# Substitutions in a minibinder against trafficking protein particle complex subunit 4

The target is trafficking protein particle complex subunit 4.

Target sequence: MTINSIYILNKAGTLIYQNDFGNTEKLSHNSYIRLGSTFHSLHAIASNLSPVSGSSSGIEVIETEAFKLQCFQTHTGIKFYVIADPNHQQLEELLHGVYELYTDYVLKNPFYEIEMQIRCDLFDYKLNRLLGVRE

Starting binder sequence: SPPRRLTGTPAQRRRWEEEDERDGRLLVRQMGIYRDFAFAYVRRRLKKALGDSAAGLREQRRIIADFERQVDALHAAILADFPRDVEAR

Structure prediction before any mutation:
């Protein structure tokens, strides 16, 4: 079970959390920001072209030959997405768990300002445990 | 403080340029992943919404072509902000 990376975007498409796992080369902070805004724009374009959906919420799972990507968007417009090995199972349940960690340890923190960067060691710790990533 | 490019030694500036070029190549690869995701996402939703009839398939192809044009324009705009050495295509 291998998760390659996780991204969390606020409503405006601003990157509020990002992590890469394993031996992947790290990008600059600005490049991660650009990747987040690119995904946000692509998701918005795709959603606007759908004839059956005006506002989309829920979990989407897409698998290609090289990766599996799953995205979840909240009613408030926060997007969570992970990129994983093609063989990864149950990304839907995983993203639900990530959302619960976000609500429990980020949103319920009285010092956290809505839609700002997530800087919470307990969230990081719990997230790594959920994803099965060693320290 | 001034950009790294203005304050570094010639050797430092070369390293920073090499880092920027590598970063751009990795970014382009990741954008390809996002493109594949976006097309798979759109195709799946359109198939569910419009079905397999001849008319449905024609409409799916039309919408996918429009989506492709918008994605290509978005990617071209993003890549215009990066060094020319980056393999964008």
């Amino acid at each position: 079970m291998t998760i390659n990376s996780i991204y969390i975007l606020n409503k405006a498409g601003t990157l509020i959390y990002q992590n890469d796992f394993g031996n992947t080369e790290k990008l600059s902070h600005n490049s991660y920001i650009r990747l987040g805004s690119t995904f946000h724009s692509l998701h918005a374009i795709a959603s606007n072209l759908s004839p059956v959906s005006g506002s989309s919420s829920g979990i989407e799972v897409i698998e290609t030959e090289a990766f599996k990507l799953q995205c979840f968007q909240t009613h408030t417009g926060i997007k969570f997405y992970v990129i994983a090995d093609p063989n990864h199972q149950q990304l839907e349940e995983l993203l639900h768990g990530v959302y619960e960690l976000y609500t429990d340890y980020v949103l319920k923190n009285p010092f956290y300002e809505i839609e700002m960067q997530i800087r919470c060691d307990l969230f990081d710790y719990k997230l790594n445990r959920l994803l099965g990533v060693r320290e | 403080s001034p950009p790294r490019r203005l304050t570094g030694t010639p050797a430092q500036r070369r390293r920073w340029e090499e880092e920027d070029e590598r970063d751009g190549r990795l970014l382009v690869r990741q954008m390809g992943i996002y493109r594949d995701f976006a097309f798979a996402y759109v195709r799946r939703r359109l198939k569910k919404a419009l079905g397999d009839s001849a008319a449905g398939l024609r409409e799916q192809r039309r919408i996918i072509a429009d989506f492709e044009r918008q994605v290509d324009a978005l990617h071209a705009a993003i890549l215009a902000d990066f060094p020319r050495d980056v393999e964008a295509r």

All structures and binding outcomes here are computational predictions, and none comes from an assay.

1. A40G, in the binder's first helix, is expected to weaken the complex. A40 rests its methyl group against target I62, whereas glycine makes no lasting contact. Glycine also favors helices less than alanine does, which may add to the cost. The starting design remains the running best.

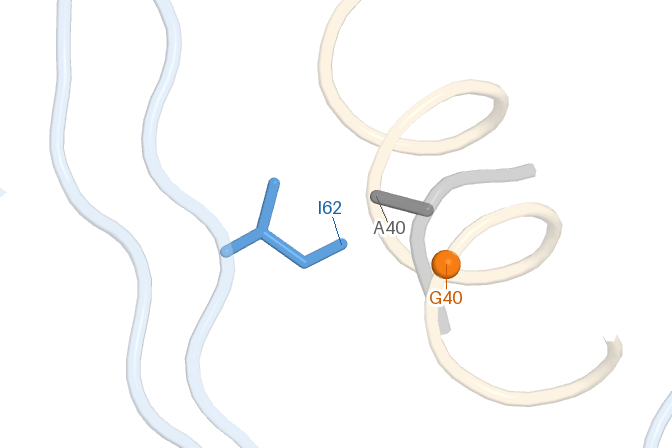
A40G beside target I62, with the old side chain in gray, the new in orange and target residues in blue. Only one of the repeated predictions is pictured each time, with dashes for its possible hydrogen bonds; the text counts only contacts that most of the models share.

2. According to the prediction, the Y34G variant binds far worse than the running best. Y34, in the first helix, nestles among target L35, T38, F39, L69 and Y81 and hydrogen-bonds to Y81. With glycine, the binder cannot be placed reliably, suggesting that the tyrosine anchors it in this largely hydrophobic pocket.

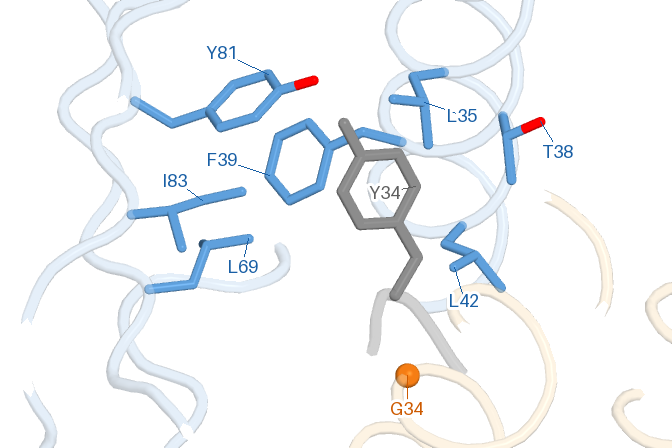
Y34G among target L35, T38, F39, L69 and Y81.

3. If R45K is applied to the first helix, predicted binding rises sharply. Arginine hydrogen-bonds to target S50, while lysine only grazes target S55 and E60, so the local contacts do not explain the gain. New packing elsewhere may contribute: binder D23, L27 and Y34 settle against target S28, S31 and I83, respectively. R45K is carried forward.

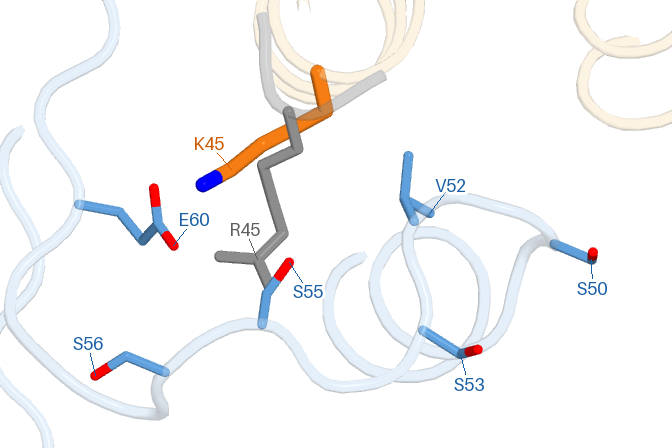
R45K near target S50, S55 and E60.

4. The computed effect of L74I, in the second helix, is unfavorable. Leucine lies against target S41 and L42, but isoleucine only brushes these and their neighbors. Branching closer to the backbone probably fits this surface less well. Binder Y34 also loses its packing with target T38 and I83 while gaining L69.

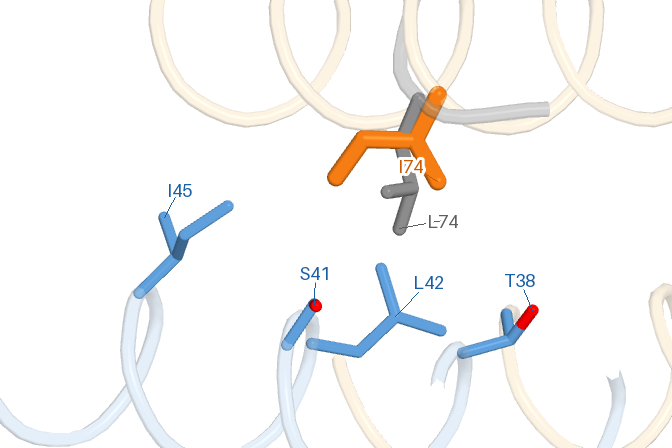
L74I facing target T38, S41, L42 and I45.

5. I78L is expected to weaken the complex. One turn farther along the second helix, isoleucine sits against target T38, whereas leucine makes only glancing contact with target R34 and T38. The two side chains are equal in size, so shape is the likely cause.

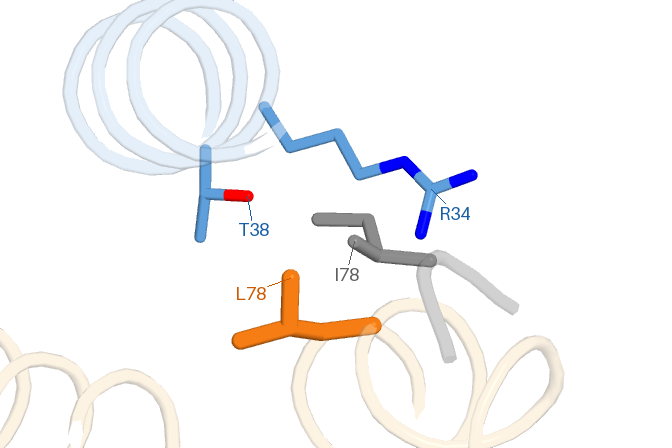
I78L beside target R34 and T38.

6. The Y41L variant is predicted to bind worse than the running best. From the first helix, tyrosine spans target A46, E60 and I62, of which leucine keeps only E60. The broad ring seems to cover a surface that leucine cannot, and a new hydrogen bond from binder Q30 to target Y7 does not make up the difference.

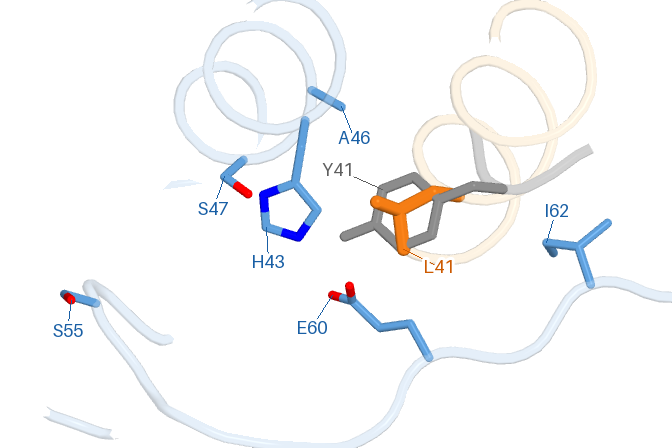
Y41L near target A46, E60 and I62.

7. If D66T is made in the second helix, predicted binding falls steeply. Both side chains merely skim target L49, leaving the result without a local explanation. Farther away, the packing that binder D23, L27 and Y34 gained in round 3 disappears, so the effect may be indirect.

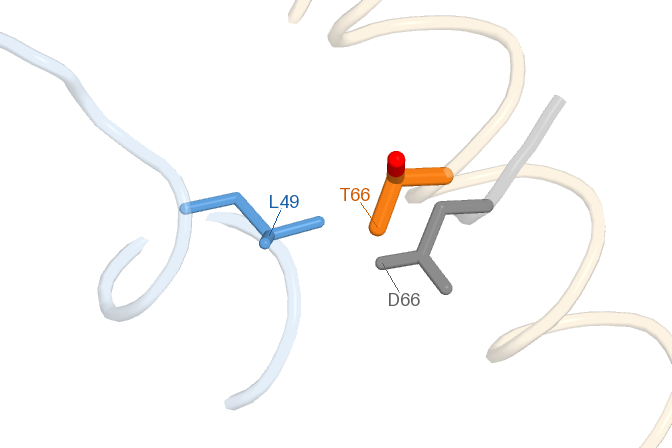
D66T beside target L49.

8. The modelled effect of L74Y on binding is roughly neutral. Tyrosine keeps leucine's contact with target S41, trades target L42 for T38 and hydrogen-bonds to the backbone of target S37. Meanwhile, binder I78 loses its packing against target T38. Gains and losses plausibly cancel, and the running best keeps L74.

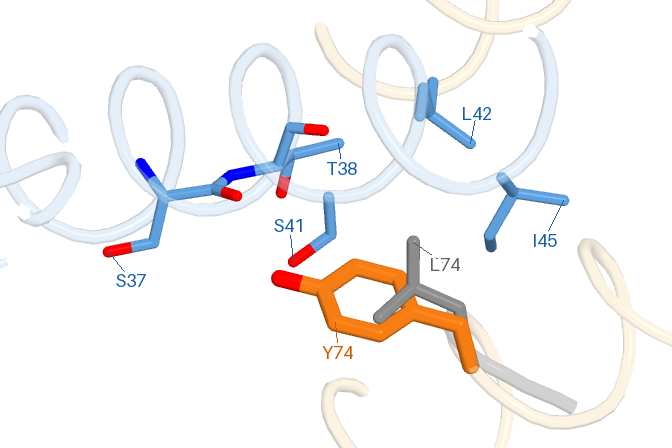
L74Y facing target S37, T38, S41 and L42.

9. D23Y is expected to weaken the complex greatly. This first-helix aspartate hydrogen-bonds to the side chains of target S28 and S31 and to the backbone of S28. Tyrosine instead leans on target L27 and S31. A compact carboxylate suits this cluster of hydrogen-bond donors, and ring packing appears to be a poor replacement.

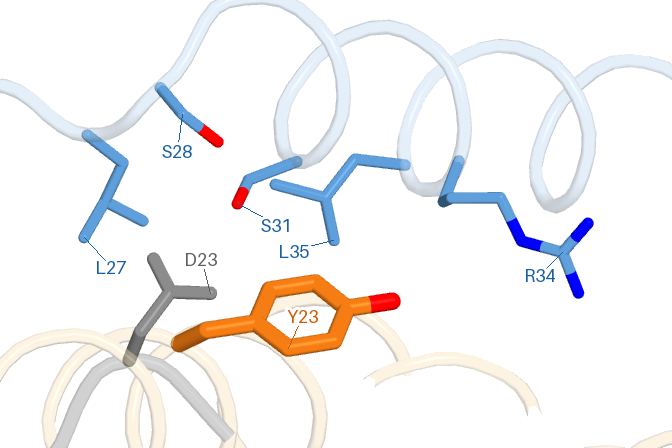
D23Y near target L27, S28 and S31.

10. According to the prediction, the Y34W variant binds far worse than the running best. Tryptophan retains target L35, T38 and F39 and reaches I62, F67 and L69, but gives up target I83 and the hydrogen bond to Y81. The binder also shifts position, suggesting that the larger ring does not fit the pocket in the original arrangement.

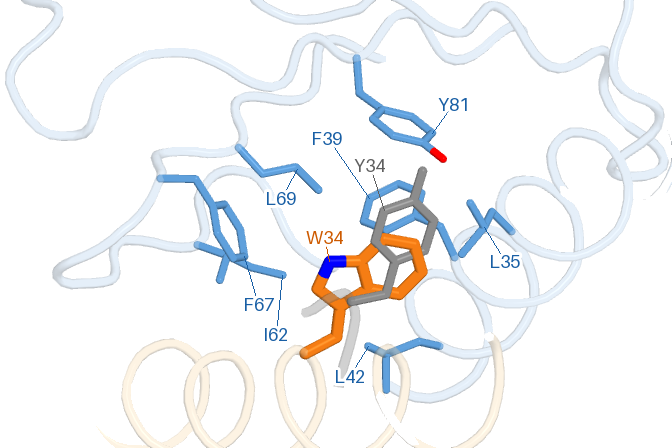
Y34W among target L35, F39, I62, F67, L69 and Y81.

11. If L74F is applied to the binder, predicted binding drops sharply. Phenylalanine adds target T38 to leucine's contacts with S41 and L42, but binder A38 loses target L42 and binder Y34 loses target I83. Since tyrosine is tolerated here, a ring may carry a cost that the hydroxyl's hydrogen bond can offset.

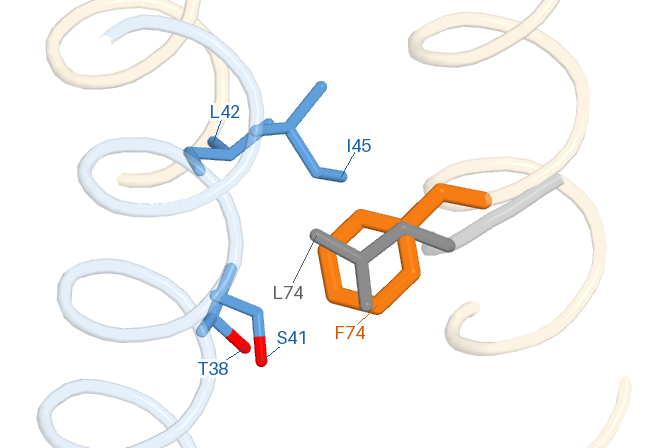
L74F facing target T38, S41, L42 and I45.

12. The computed effect of I78M is strongly unfavorable. Methionine touches target T38 just as isoleucine does, so that contact does not account for the loss. As with leucine at this position, binder D23 and Y34 lose packing against target S28 and I83, respectively. Isoleucine's stiffer, β-branched shape may help seat the binder.

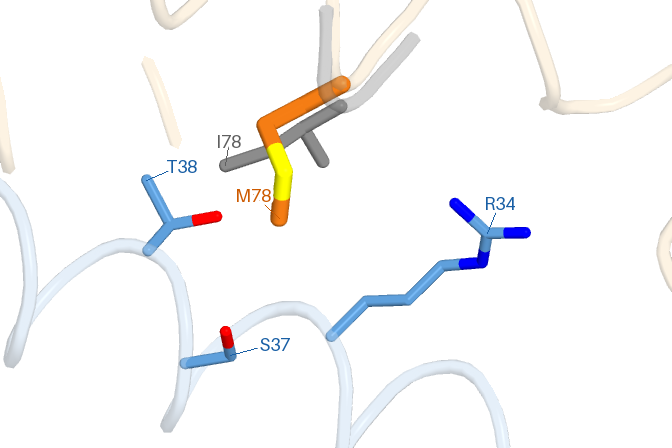
I78M beside target R34, S37 and T38.

13. H75D, in the second helix, is expected to strengthen the complex. Histidine lightly touches target T38 and L42, and aspartate grazes only T38. Binder I78 moves its packing from target T38 to S37, while binder Y41 loses target E60 and the backbone of binder D81 loses a hydrogen bond to target R34. These changes offer no clear reason for the gain. H75D joins R45K in the running best.

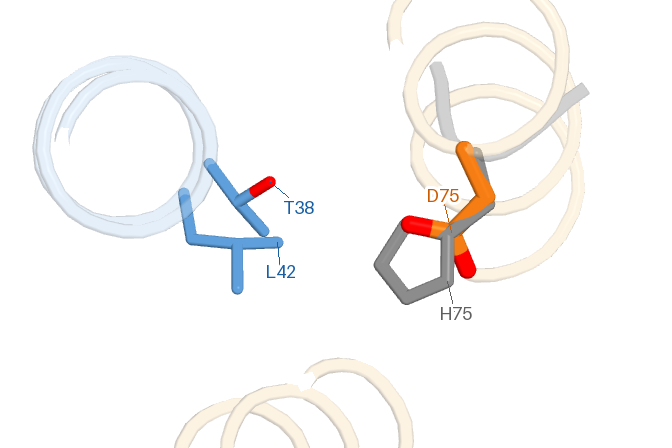
H75D near target T38 and L42.

14. The D23H variant is predicted to bind worse than the running best. Histidine rests against target L27 and forms none of aspartate's hydrogen bonds to target S28 and S31. Together with round 9, this suggests that the site depends on aspartate's geometry or charge, which a polar ring does not supply.

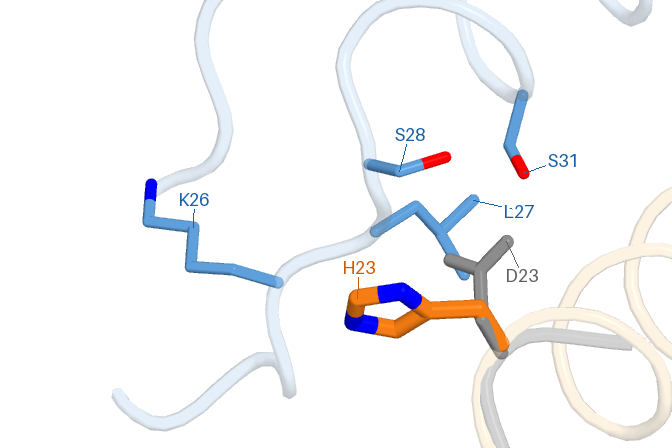
D23H near target K26, L27, S28 and S31.

15. If R22K is applied to the first helix, predicted binding stays about level. Arginine and lysine each form a salt bridge with target E25, so either positive side chain seems to serve. The running best keeps R22.

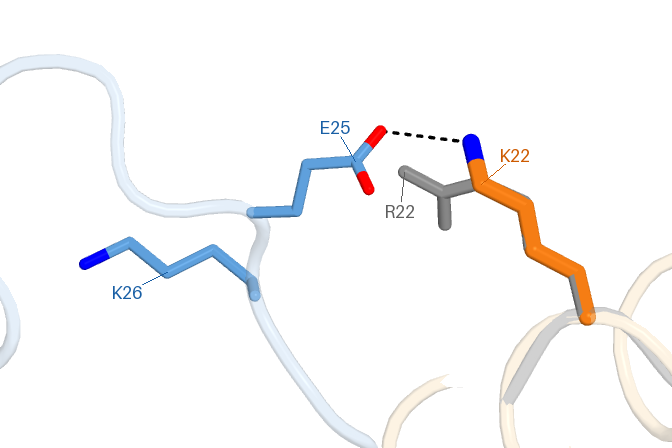
R22K beside target E25 and K26.

16. The modelled effect of F67N is unfavorable. From the second helix, phenylalanine covers a hydrophobic patch formed by target I45, A46 and L49. The smaller, polar asparagine scarcely reaches I45 and L49 and probably leaves the patch poorly buried. Nearby, binder Q70 also loses its packing against target I45.

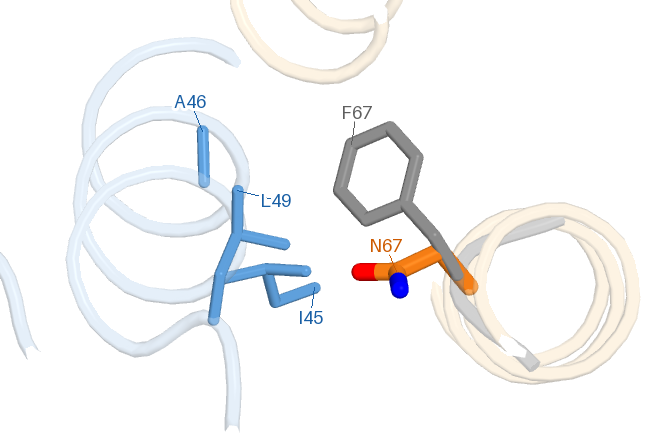
F67N facing target I45, A46 and L49.

The best design overall carries R45K and H75D. It has a confidently modelled interface and is predicted to bind far better than the starting design.

Final binder sequence: SPPRRLTGTPAQRRRWEEEDERDGRLLVRQMGIYRDFAFAYVRRKLKKALGDSAAGLREQRRIIADFERQVDALDAAILADFPRDVEAR

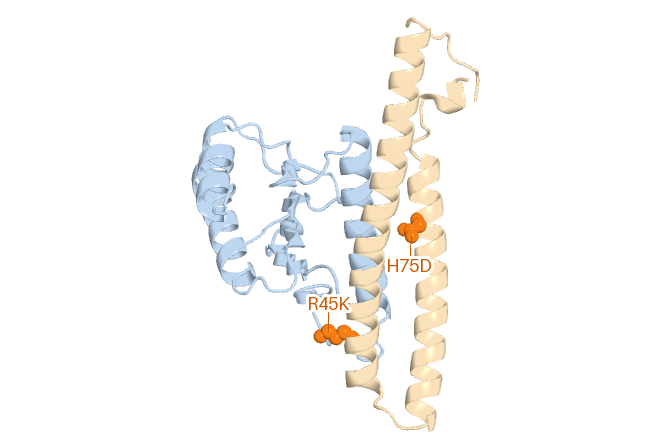
The final complex, with the target in pale blue, the binder in pale orange and the side chains changed by R45K and H75D as orange spheres.

Against this target, the predictions favor a closely fitted hydrophobic face with specific polar contacts at its edge. On the binder's first helix, they favor tyrosine at 34 to fill the pocket and hydrogen-bond to target Y81, aspartate at 23 to engage target S28 and S31, and both A40 and the broad ring of Y41 near target I62. Binder F37 also packs extensively, though it is untested, and either arginine or lysine at 22 can pair with target E25.

On the second helix, the predictions favor phenylalanine at 67 over the target's hydrophobic patch, leucine or a hydrogen-bonding tyrosine at 74, and isoleucine at 78. They also prefer binder K45, D66 and D75, although these residues hardly meet the target. They disfavor glycine at 34 or 40, tryptophan at 34, rings at 23, smaller side chains at 41 or 67, and threonine at 66. Even seemingly conservative substitutions, such as isoleucine or phenylalanine at 74 and leucine or methionine at 78, lower predicted binding.